Designing a Small Binder for a Peptidase M41 Domain

The target is a peptidase M41 domain-containing protein from Amycolatopsis, and the sequence used may be just one domain of it. The site is an exposed β-strand together with the loops and helices around it.

Target sequence: MAKYTDEEAATLALAAHEVGHAMVCREYGLKVLGVWIRSDAGQMDHADPDMTNQAQVDGALAVFFGGLEAGAMWAQRNVGMWRGEAMRWSKKCSESDLGHYAKLRRQGSLSQAKHQDMARRVIRGNWGRIDRLAKKLAADGQLSGRHFT

Starting binder, 74 residues: MRKESREFLEKLKEIAKKSKTLEEAAEKLREFISKNIEFVAKNFEYIEVPFNGRKIWVRGFEKKTGSSFFKKLR

Predicted structure:
């Protein structure tokens, strides 16, 4: 039996995607300015990294994978997908993130696999919090940066 | 870059210039982008908006797709 309607699932998965970005920002010291969703799109804004701080630069690059990894985790937990299926599914709604990453990747010092692993560790280690905040985001439409300090 | 996209970015820069804080700028940019989300999603992979020697990085324009988007692949 499906836990959510297709519309509810779409909204919660999008919310988890955006909260995932913001949670990676929190981990790497990037100031989250806010997270928003509406019926068909989401957005998370943050201040740029200190370009003289390589850990923040690589953290900002890892943020691009925060949505992908949170969406995949959401699918695993709520739809029962295996990780391979969940990743393929989440990638379909992360193409803008991946395109953006490709253009900025040279500013980092780590491989793409490492940046993605950084994000995955954050998502896995904070899933309870991400799940709760995704539900709040879906209900309220926005979260202030104070949730990610 | 298309003329319309350049003009859109200039509008974002003007909004940020009128703002007193990074938080105010981000909120006003979000409101303006939300009103134009179809255009933004079609024409931009990312947006960086200058503010007081720093930048606001705008992320996550992924649109929710149709209902089949979340059906399991079997």
């Amino acid at each position: 039996m499906a836990k959510y309607t297709d519309e509810e699932a779409a909204t919660l998965a999008l919310a988890a995607h955006e909260v995932g970005h913001a949670m990676v920002c929190r981990e790497y010291g990037l100031k989250v300015l806010g997270v928003w969703i509406r019926s068909d799109a989401g957005q998370m804004d943050h201040a740029d990294p200190d370009m003289t701080n390589q850990a923040q630069v690589d953290g900002a690059l890892a943020v691009f994978f925060g949505g992908l990894e949170a969406g995949a985790m959401w699918a695993q937990r709520n739809v029962g997908m295996w990780r391979g299926e969940a990743m393929r599914w989440s990638k379909k709604c992360s193409e803008s993130d991946l395109g953006h990453y490709a253009k900025l990747r040279r500013q980092g010092s780590l491989s793409q696999a490492k940046h993605q692993d950084m994000a995955r560790r954050v998502i896995r280690g904070n899933w309870g919090r991400i799940d709760r905040l995704a539900k709040k985001l879906a209900a309220d439409g926005q979260l202030s940066g104070r949730h990610f300090t | 870059m298309r003329k319309e996209s350049r003009e859109f970015l200039e509008k974002l820069k003007e909004i940020a210039k009128k703002s007193k804080t990074l938080e105010e700028a981000a909120e006003k940019l979000r409101e303006f982008i939300s009103k134009n989300i179809e255009f933004v999603a079609k024409n931009f992979e990312y947006i960086e908006v200058p503010f007081n020697g720093r930048k606001i990085w705008v992320r996550g324009f992924e649109k929710k797709t149709g209902s089949s988007f979340f059906k399991k692949l079997r």

All structures and outcomes here are computed, not measured: each effect comes from comparing predicted interfaces.

The binder's second strand pairs, backbone to backbone, with the target stretch from Gln43 to Asp48. Its second helix lies against target Leu33 and Trp36, and its third reaches target Trp89. Each trial makes replacements in the baseline, the best binder so far, which is initially the starting sequence.

Trial 1 changes alanine 26 to isoleucine, glutamate 38 to lysine and lysine 55 to glutamine. Predicted binding is greatly reduced, and no reliable complex emerges. In the baseline, binder Ala26 rests on target Leu33, while binder Glu38 and Lys55 lie by target Asp40 and Asp48, respectively. Isoleucine may crowd the helix contact, but no replacement is isolated.

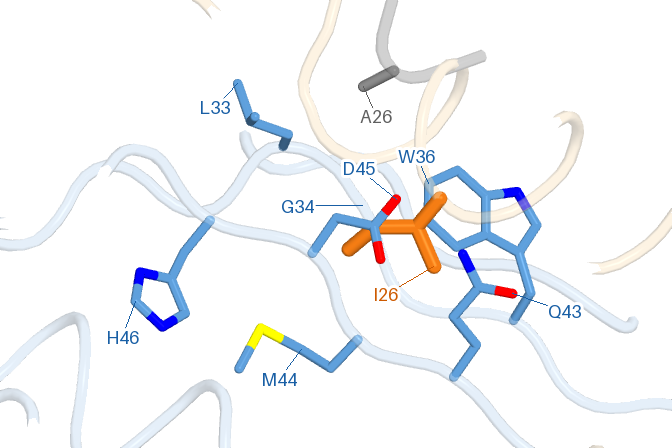
Alanine 26 to isoleucine, overlaid on the earlier pose near target Leu33 and Trp36, with the old side chain gray, the new one orange and target residues blue. Dashes in these pictures mark polar contacts in a single prediction; the text follows the consensus of the predictions, so the two can differ.

Trial 2 changes glutamate 23 to arginine, glutamate 27 to lysine and tryptophan 57 to phenylalanine. The variant comes out far behind in the prediction, without a dependable pose. Arginine puts a positive charge where binder Glu23 forms a salt bridge with target Lys31. Phenylalanine offers less surface than binder Trp57, which spans target His46, Pro49, Ala60 and Leu104. Either could matter; binder Glu27 has no stable contact to lose.

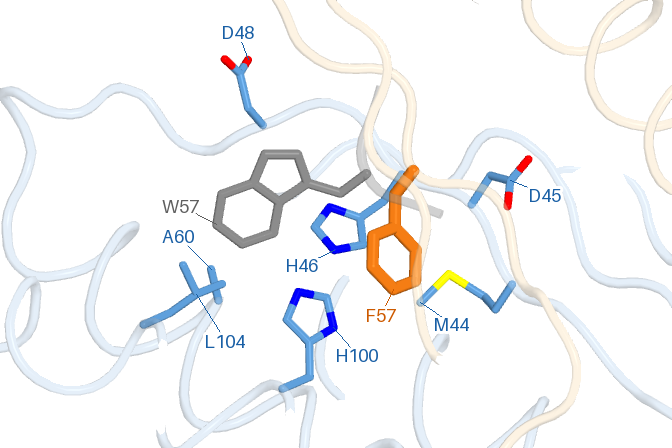
Tryptophan 57 to phenylalanine, overlaid on the earlier pose near target His46, Ala60 and Leu104.

Trial 3 changes only glutamate 23 to aspartate. This is computed to be highly unfavorable, again leaving the binder's placement uncertain. Aspartate keeps the charge that pairs with target Lys31 but is one carbon shorter, so reach or helix stability may count as well as charge.

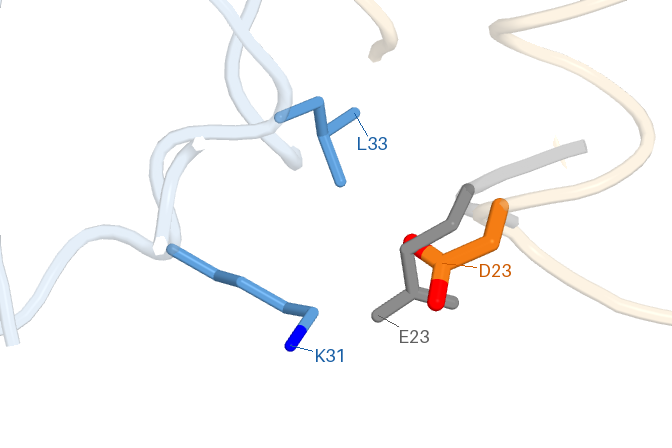
Glutamate 23 to aspartate, overlaid on the earlier pose beside target Lys31 and Leu33.

Trial 4 changes arginine 59 to isoleucine, phenylalanine 61 to tyrosine and phenylalanine 69 to histidine. Predicted binding is improved. Binder Ile59 gives up arginine's side-chain hydrogen bonds to target His46 and Ala60, but still packs against target Met44, His46 and Phe64 and adds His21. A branched hydrophobic residue plausibly suits both the strand and this pocket. Binder Tyr61 gains a backbone hydrogen bond to target Gly42, while binder His69 largely lets go of target Trp89. The credit cannot be divided, and all three enter the baseline.

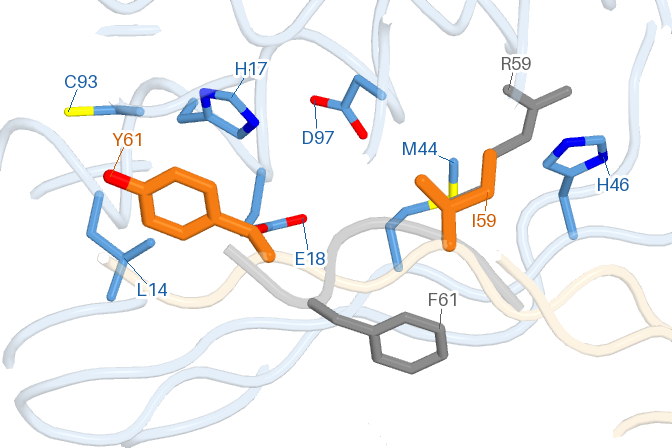
Arginine 59 to isoleucine and phenylalanine 61 to tyrosine, with target His17, Met44, His46 and Asp97.

Trial 5 changes serine 34 to valine, isoleucine 37 to tryptophan and tryptophan 57 to histidine. The set is expected to reduce affinity. Binder His57 keeps the backbone bond to target His46, but its smaller ring no longer reaches target Pro49, Ala60 or Leu104. Binder Trp37 loses isoleucine's contact with target Ala41, and position 34 only grazes target Arg38 either way. Lost hydrophobic packing is a likely cause.

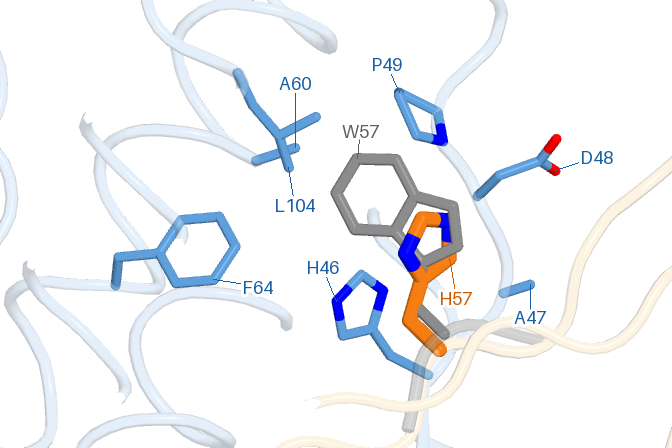
Tryptophan 57 to histidine, with target His46, Pro49, Ala60 and Leu104.

Trial 6 changes isoleucine 59 to leucine, lysine 71 to methionine and lysine 72 to proline. Predicted binding falls sharply, and the model finds no convincing pose. Leucine reshapes the side chain lying against target His21 and Phe64. The binder lysines hardly meet the target, although proline could distort the end of the third helix.

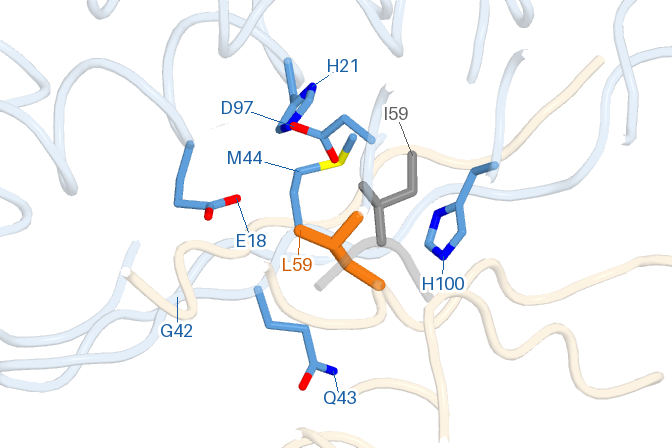
Isoleucine 59 to leucine, overlaid on the earlier pose near target His21, Met44 and His100.

Trial 7 changes tryptophan 57 to histidine, isoleucine 59 to alanine and histidine 69 to phenylalanine. The combination is computed to be strongly unfavorable, with no trustworthy complex. It shrinks both binder side chains that flank target His46, probably leaving too little packing there. Restoring the ring that originally met target Trp89 does not compensate.

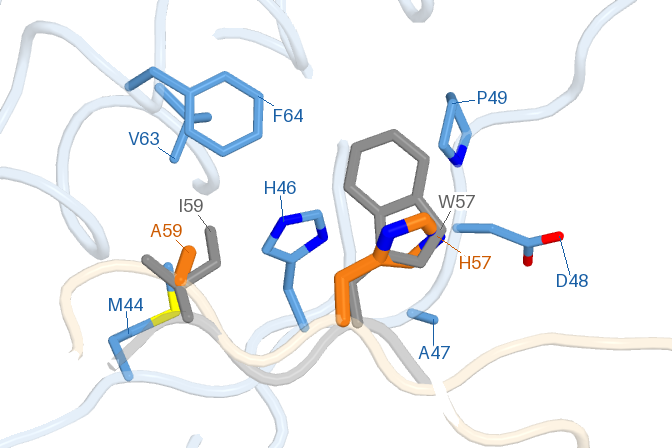
Tryptophan 57 to histidine and isoleucine 59 to alanine, with target Met44, His46 and Phe64.

Trial 8 changes valine 58 to phenylalanine. This is expected to enhance affinity greatly. Both side chains touch target Gln43 and Asp45, but the ring can cover more of the strand's face. Binder Arg30 also gains a hydrogen bond to the backbone of target Leu33, and binder Ile37 now meets target Trp36, suggesting that the neighboring helix seats more snugly. Phe58 joins the baseline.

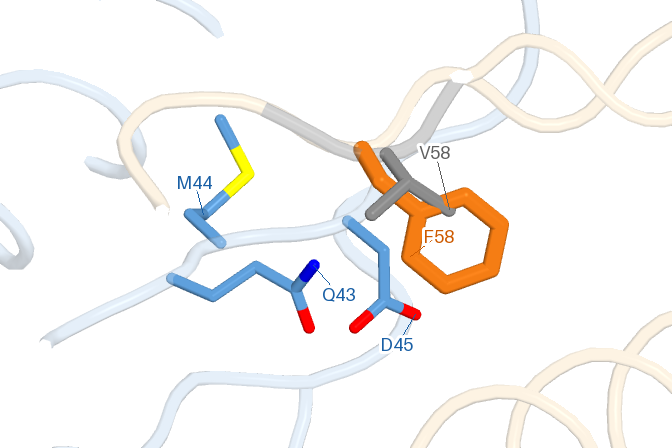
Valine 58 to phenylalanine, with target Gln43, Met44 and Asp45.

Trial 9 changes glutamate 23 to aspartate, isoleucine 59 to alanine and lysine 63 to leucine. The result falls far behind in the prediction. Binder Ala59 holds its backbone bond to target Met44 but loses target His21 and Phe64, and binder Leu63 cannot form lysine's salt bridge with target Asp40. Binder Asp23 still pairs with target Lys31, so simple lack of reach does not explain trial 3.

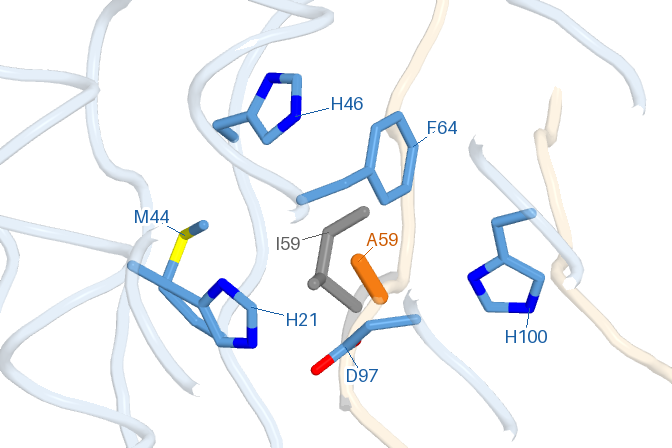
Isoleucine 59 to alanine, with target His21, Met44 and Phe64.

Trial 10 changes phenylalanine 58 to leucine, isoleucine 59 to glutamine and leucine 73 to threonine. Predicted binding is much reduced. Binder Leu58 loses target Gln43, and the helix contacts gained in trial 8 disappear. Polar Gln59 in the binder loses target His21, while Thr73 leaves target Met81 and Trp89. New contacts from binder Lys64 do not make up the difference.

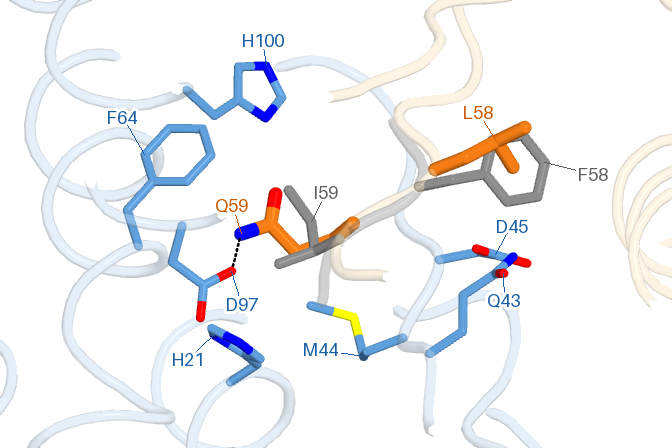
Isoleucine 59 to glutamine and phenylalanine 58 to leucine, with target His21, Gln43, Asp45 and Phe64.

Trial 11 changes isoleucine 37 to phenylalanine, isoleucine 59 to leucine and leucine 73 to alanine. Predicted binding is essentially unchanged, and the baseline stays. Binder Leu59 makes the same contacts as isoleucine, binder Phe37 adds target Arg38, and binder Ala73 trades target Trp89 for Val79. Leucine can therefore fit at 59. The loss in trial 6 may reflect its companion replacements or the absence of Phe58.

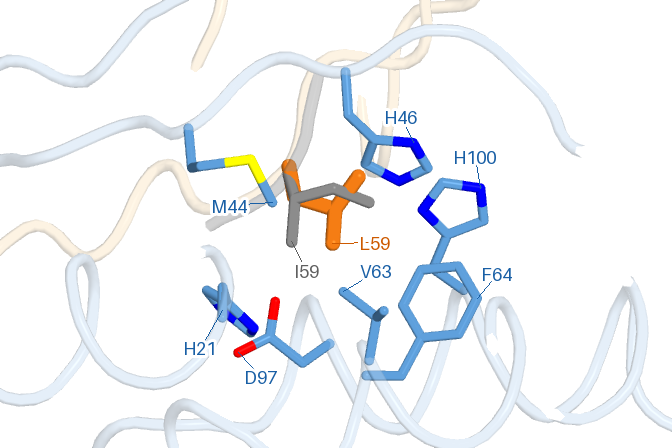
Isoleucine 59 to leucine, with target His21, Met44 and Phe64.

Trial 12 changes isoleucine 59 to tyrosine. This is expected to reduce affinity substantially. Tyrosine actually touches more of the target, adding Met44, Val63 and a hydrogen bond to His46, although binder Trp57 loses target Phe64. The contacts do not fully explain the outcome; the pocket may accommodate a large, polar-tipped ring poorly.

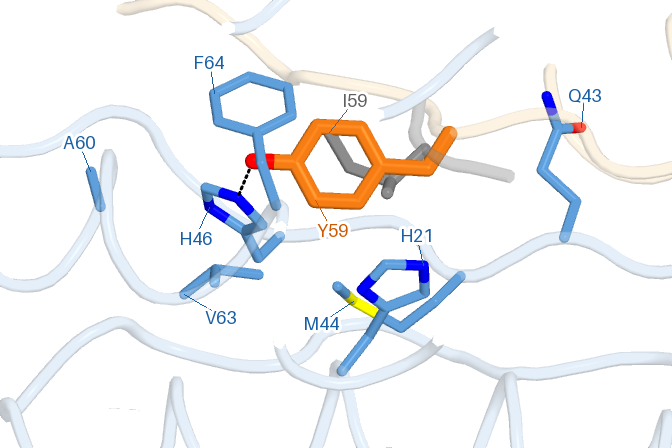
Isoleucine 59 to tyrosine, with target His21, His46, Val63 and Phe64.

Trial 13 changes isoleucine 37 to leucine, phenylalanine 58 to glutamine and lysine 63 to methionine. Together they are computed to be very unfavorable. Binder Gln58 hydrogen-bonds to target Asp45 but no longer covers Gln43. Binder Leu37 loses target Trp36, and binder Met63 touches target Asp40 without a salt bridge. The new hydrogen bond apparently cannot offset these losses.

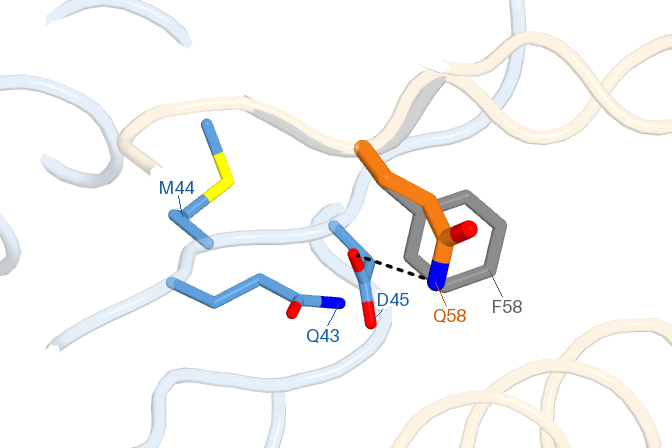
Phenylalanine 58 to glutamine, with target Gln43 and Asp45.

Trial 14 changes lysine 63 to glutamate. The variant comes out far behind in the prediction. The salt bridge to target Asp40 vanishes, and the new side chain makes only glancing contact, as expected between like charges. This single replacement suggests that the loss of lysine also contributed in trials 9 and 13.

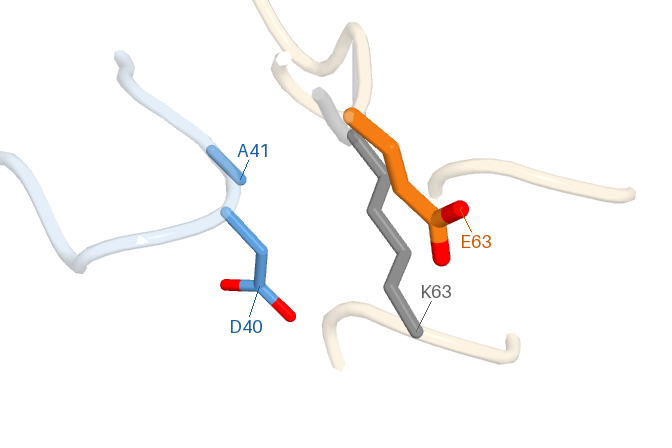
Lysine 63 to glutamate, with target Asp40 and Ala41.

Trial 15 changes arginine 30 to lysine. Predicted binding drops steeply, and no well-defined pose remains. Binder Arg30 packs against target Gly34 and Trp36, hydrogen-bonds to the Leu33 backbone and forms a salt bridge with Asp45. Lysine retains the charge but lacks the flat guanidinium group, which probably lets arginine serve these partners at once.

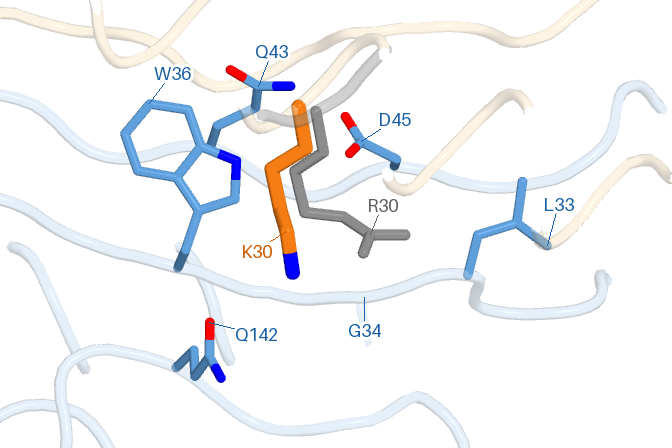
Arginine 30 to lysine, with target Leu33, Gly34, Trp36 and Asp45.

Trial 16 changes arginine 54 to glutamate. The replacement is computed to be unfavorable. Arginine makes a salt bridge and a hydrogen bond with target Asp48, whereas glutamate makes neither and presumably repels it.

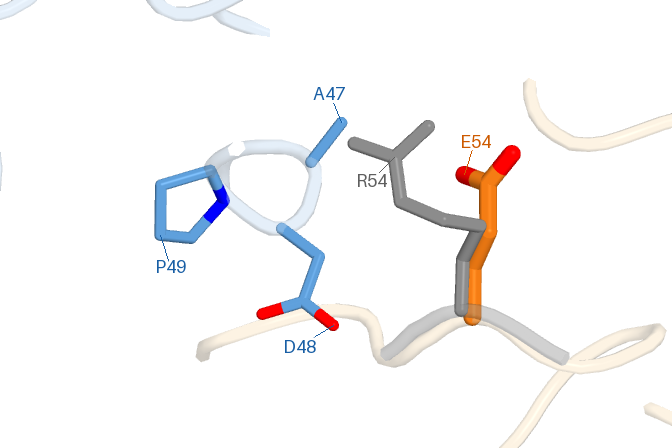
Arginine 54 to glutamate, with target Ala47, Asp48 and Pro49.

Trial 17 changes glutamate 48 to methionine, arginine 54 to glutamine and arginine 74 to isoleucine. The variant comes out about level in the prediction and is not adopted. Binder Gln54 also loses the bonds to target Asp48, but it is uncharged, and binder Lys55 takes up a salt bridge there. Binder Met48 gains packing against target Leu104, while position 74 stays peripheral. Gains and losses may cancel.

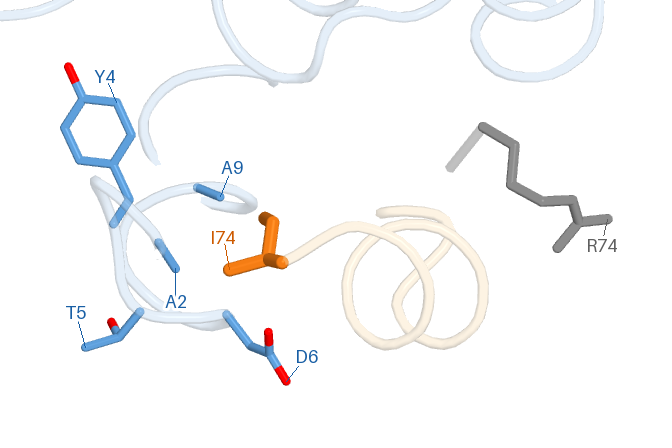
Arginine 74 to isoleucine, with the old binder overlaid on the new pose near target Ala2, Tyr4 and Asp6.

Trial 18 changes leucine 73 to arginine. Predicted binding is about the same, so the baseline is retained. Leucine's packing against target Met81 and Trp89 gives way to a faint touch on Val79, suggesting that this end of the binder contributes little.

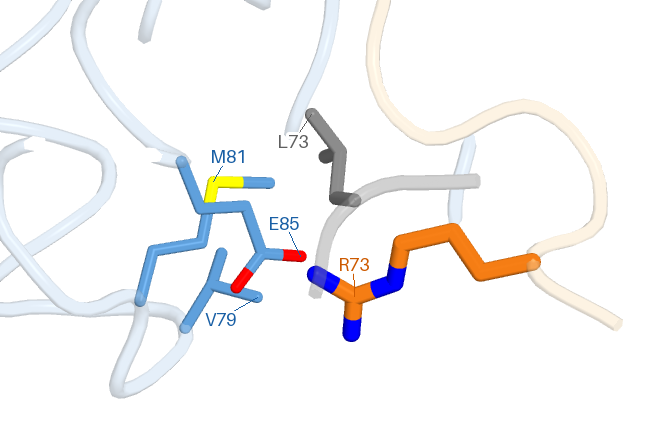
Leucine 73 to arginine, with the old binder overlaid on the new pose near target Val79, Met81 and Glu85.

The best design is the one from trial 8, which carries Phe58, Ile59, Tyr61 and His69. It has a confidently modelled interface and comes out far ahead of the starting binder in the prediction.

Final sequence: MRKESREFLEKLKEIAKKSKTLEEAAEKLREFISKNIEFVAKNFEYIEVPFNGRKIWFIGYEKKTGSSHFKKLR

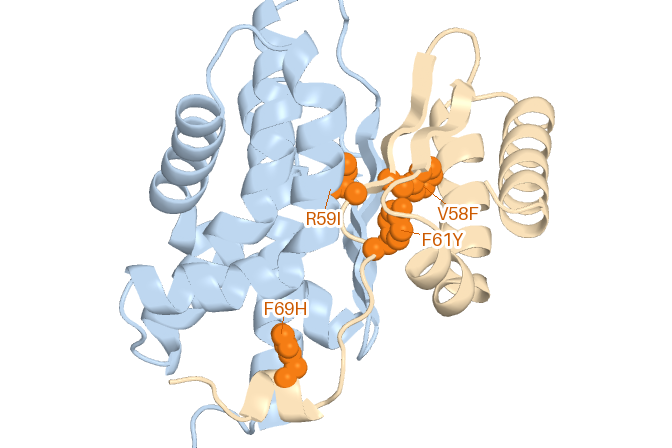
The final complex, with the target pale blue, the binder pale orange and side chains that differ from the start as orange spheres.

For this target, the predictions favor a binder strand paired along target Gly42 to Asp48 and anchored by hydrophobic side chains. Phenylalanine at binder position 58 covers target Gln43 and Asp45, and isoleucine or leucine at 59 fits against target His21 and Phe64. Tryptophan at 57 spans the patch around target His46 and Leu104, although its replacements are tested only in combination. Around this core, the predictions favor binder Arg30 by target Trp36 and Asp45, binder Glu23 by target Lys31, and binder Lys63 by target Asp40.

They disfavor tyrosine at binder position 59, smaller side chains at 57 and 58, and negative charges at 54 or 63, opposite the target's aspartates. Even replacements that preserve charge are predicted to be costly at 23 and 30, whereas position 73 appears to leave room for variation.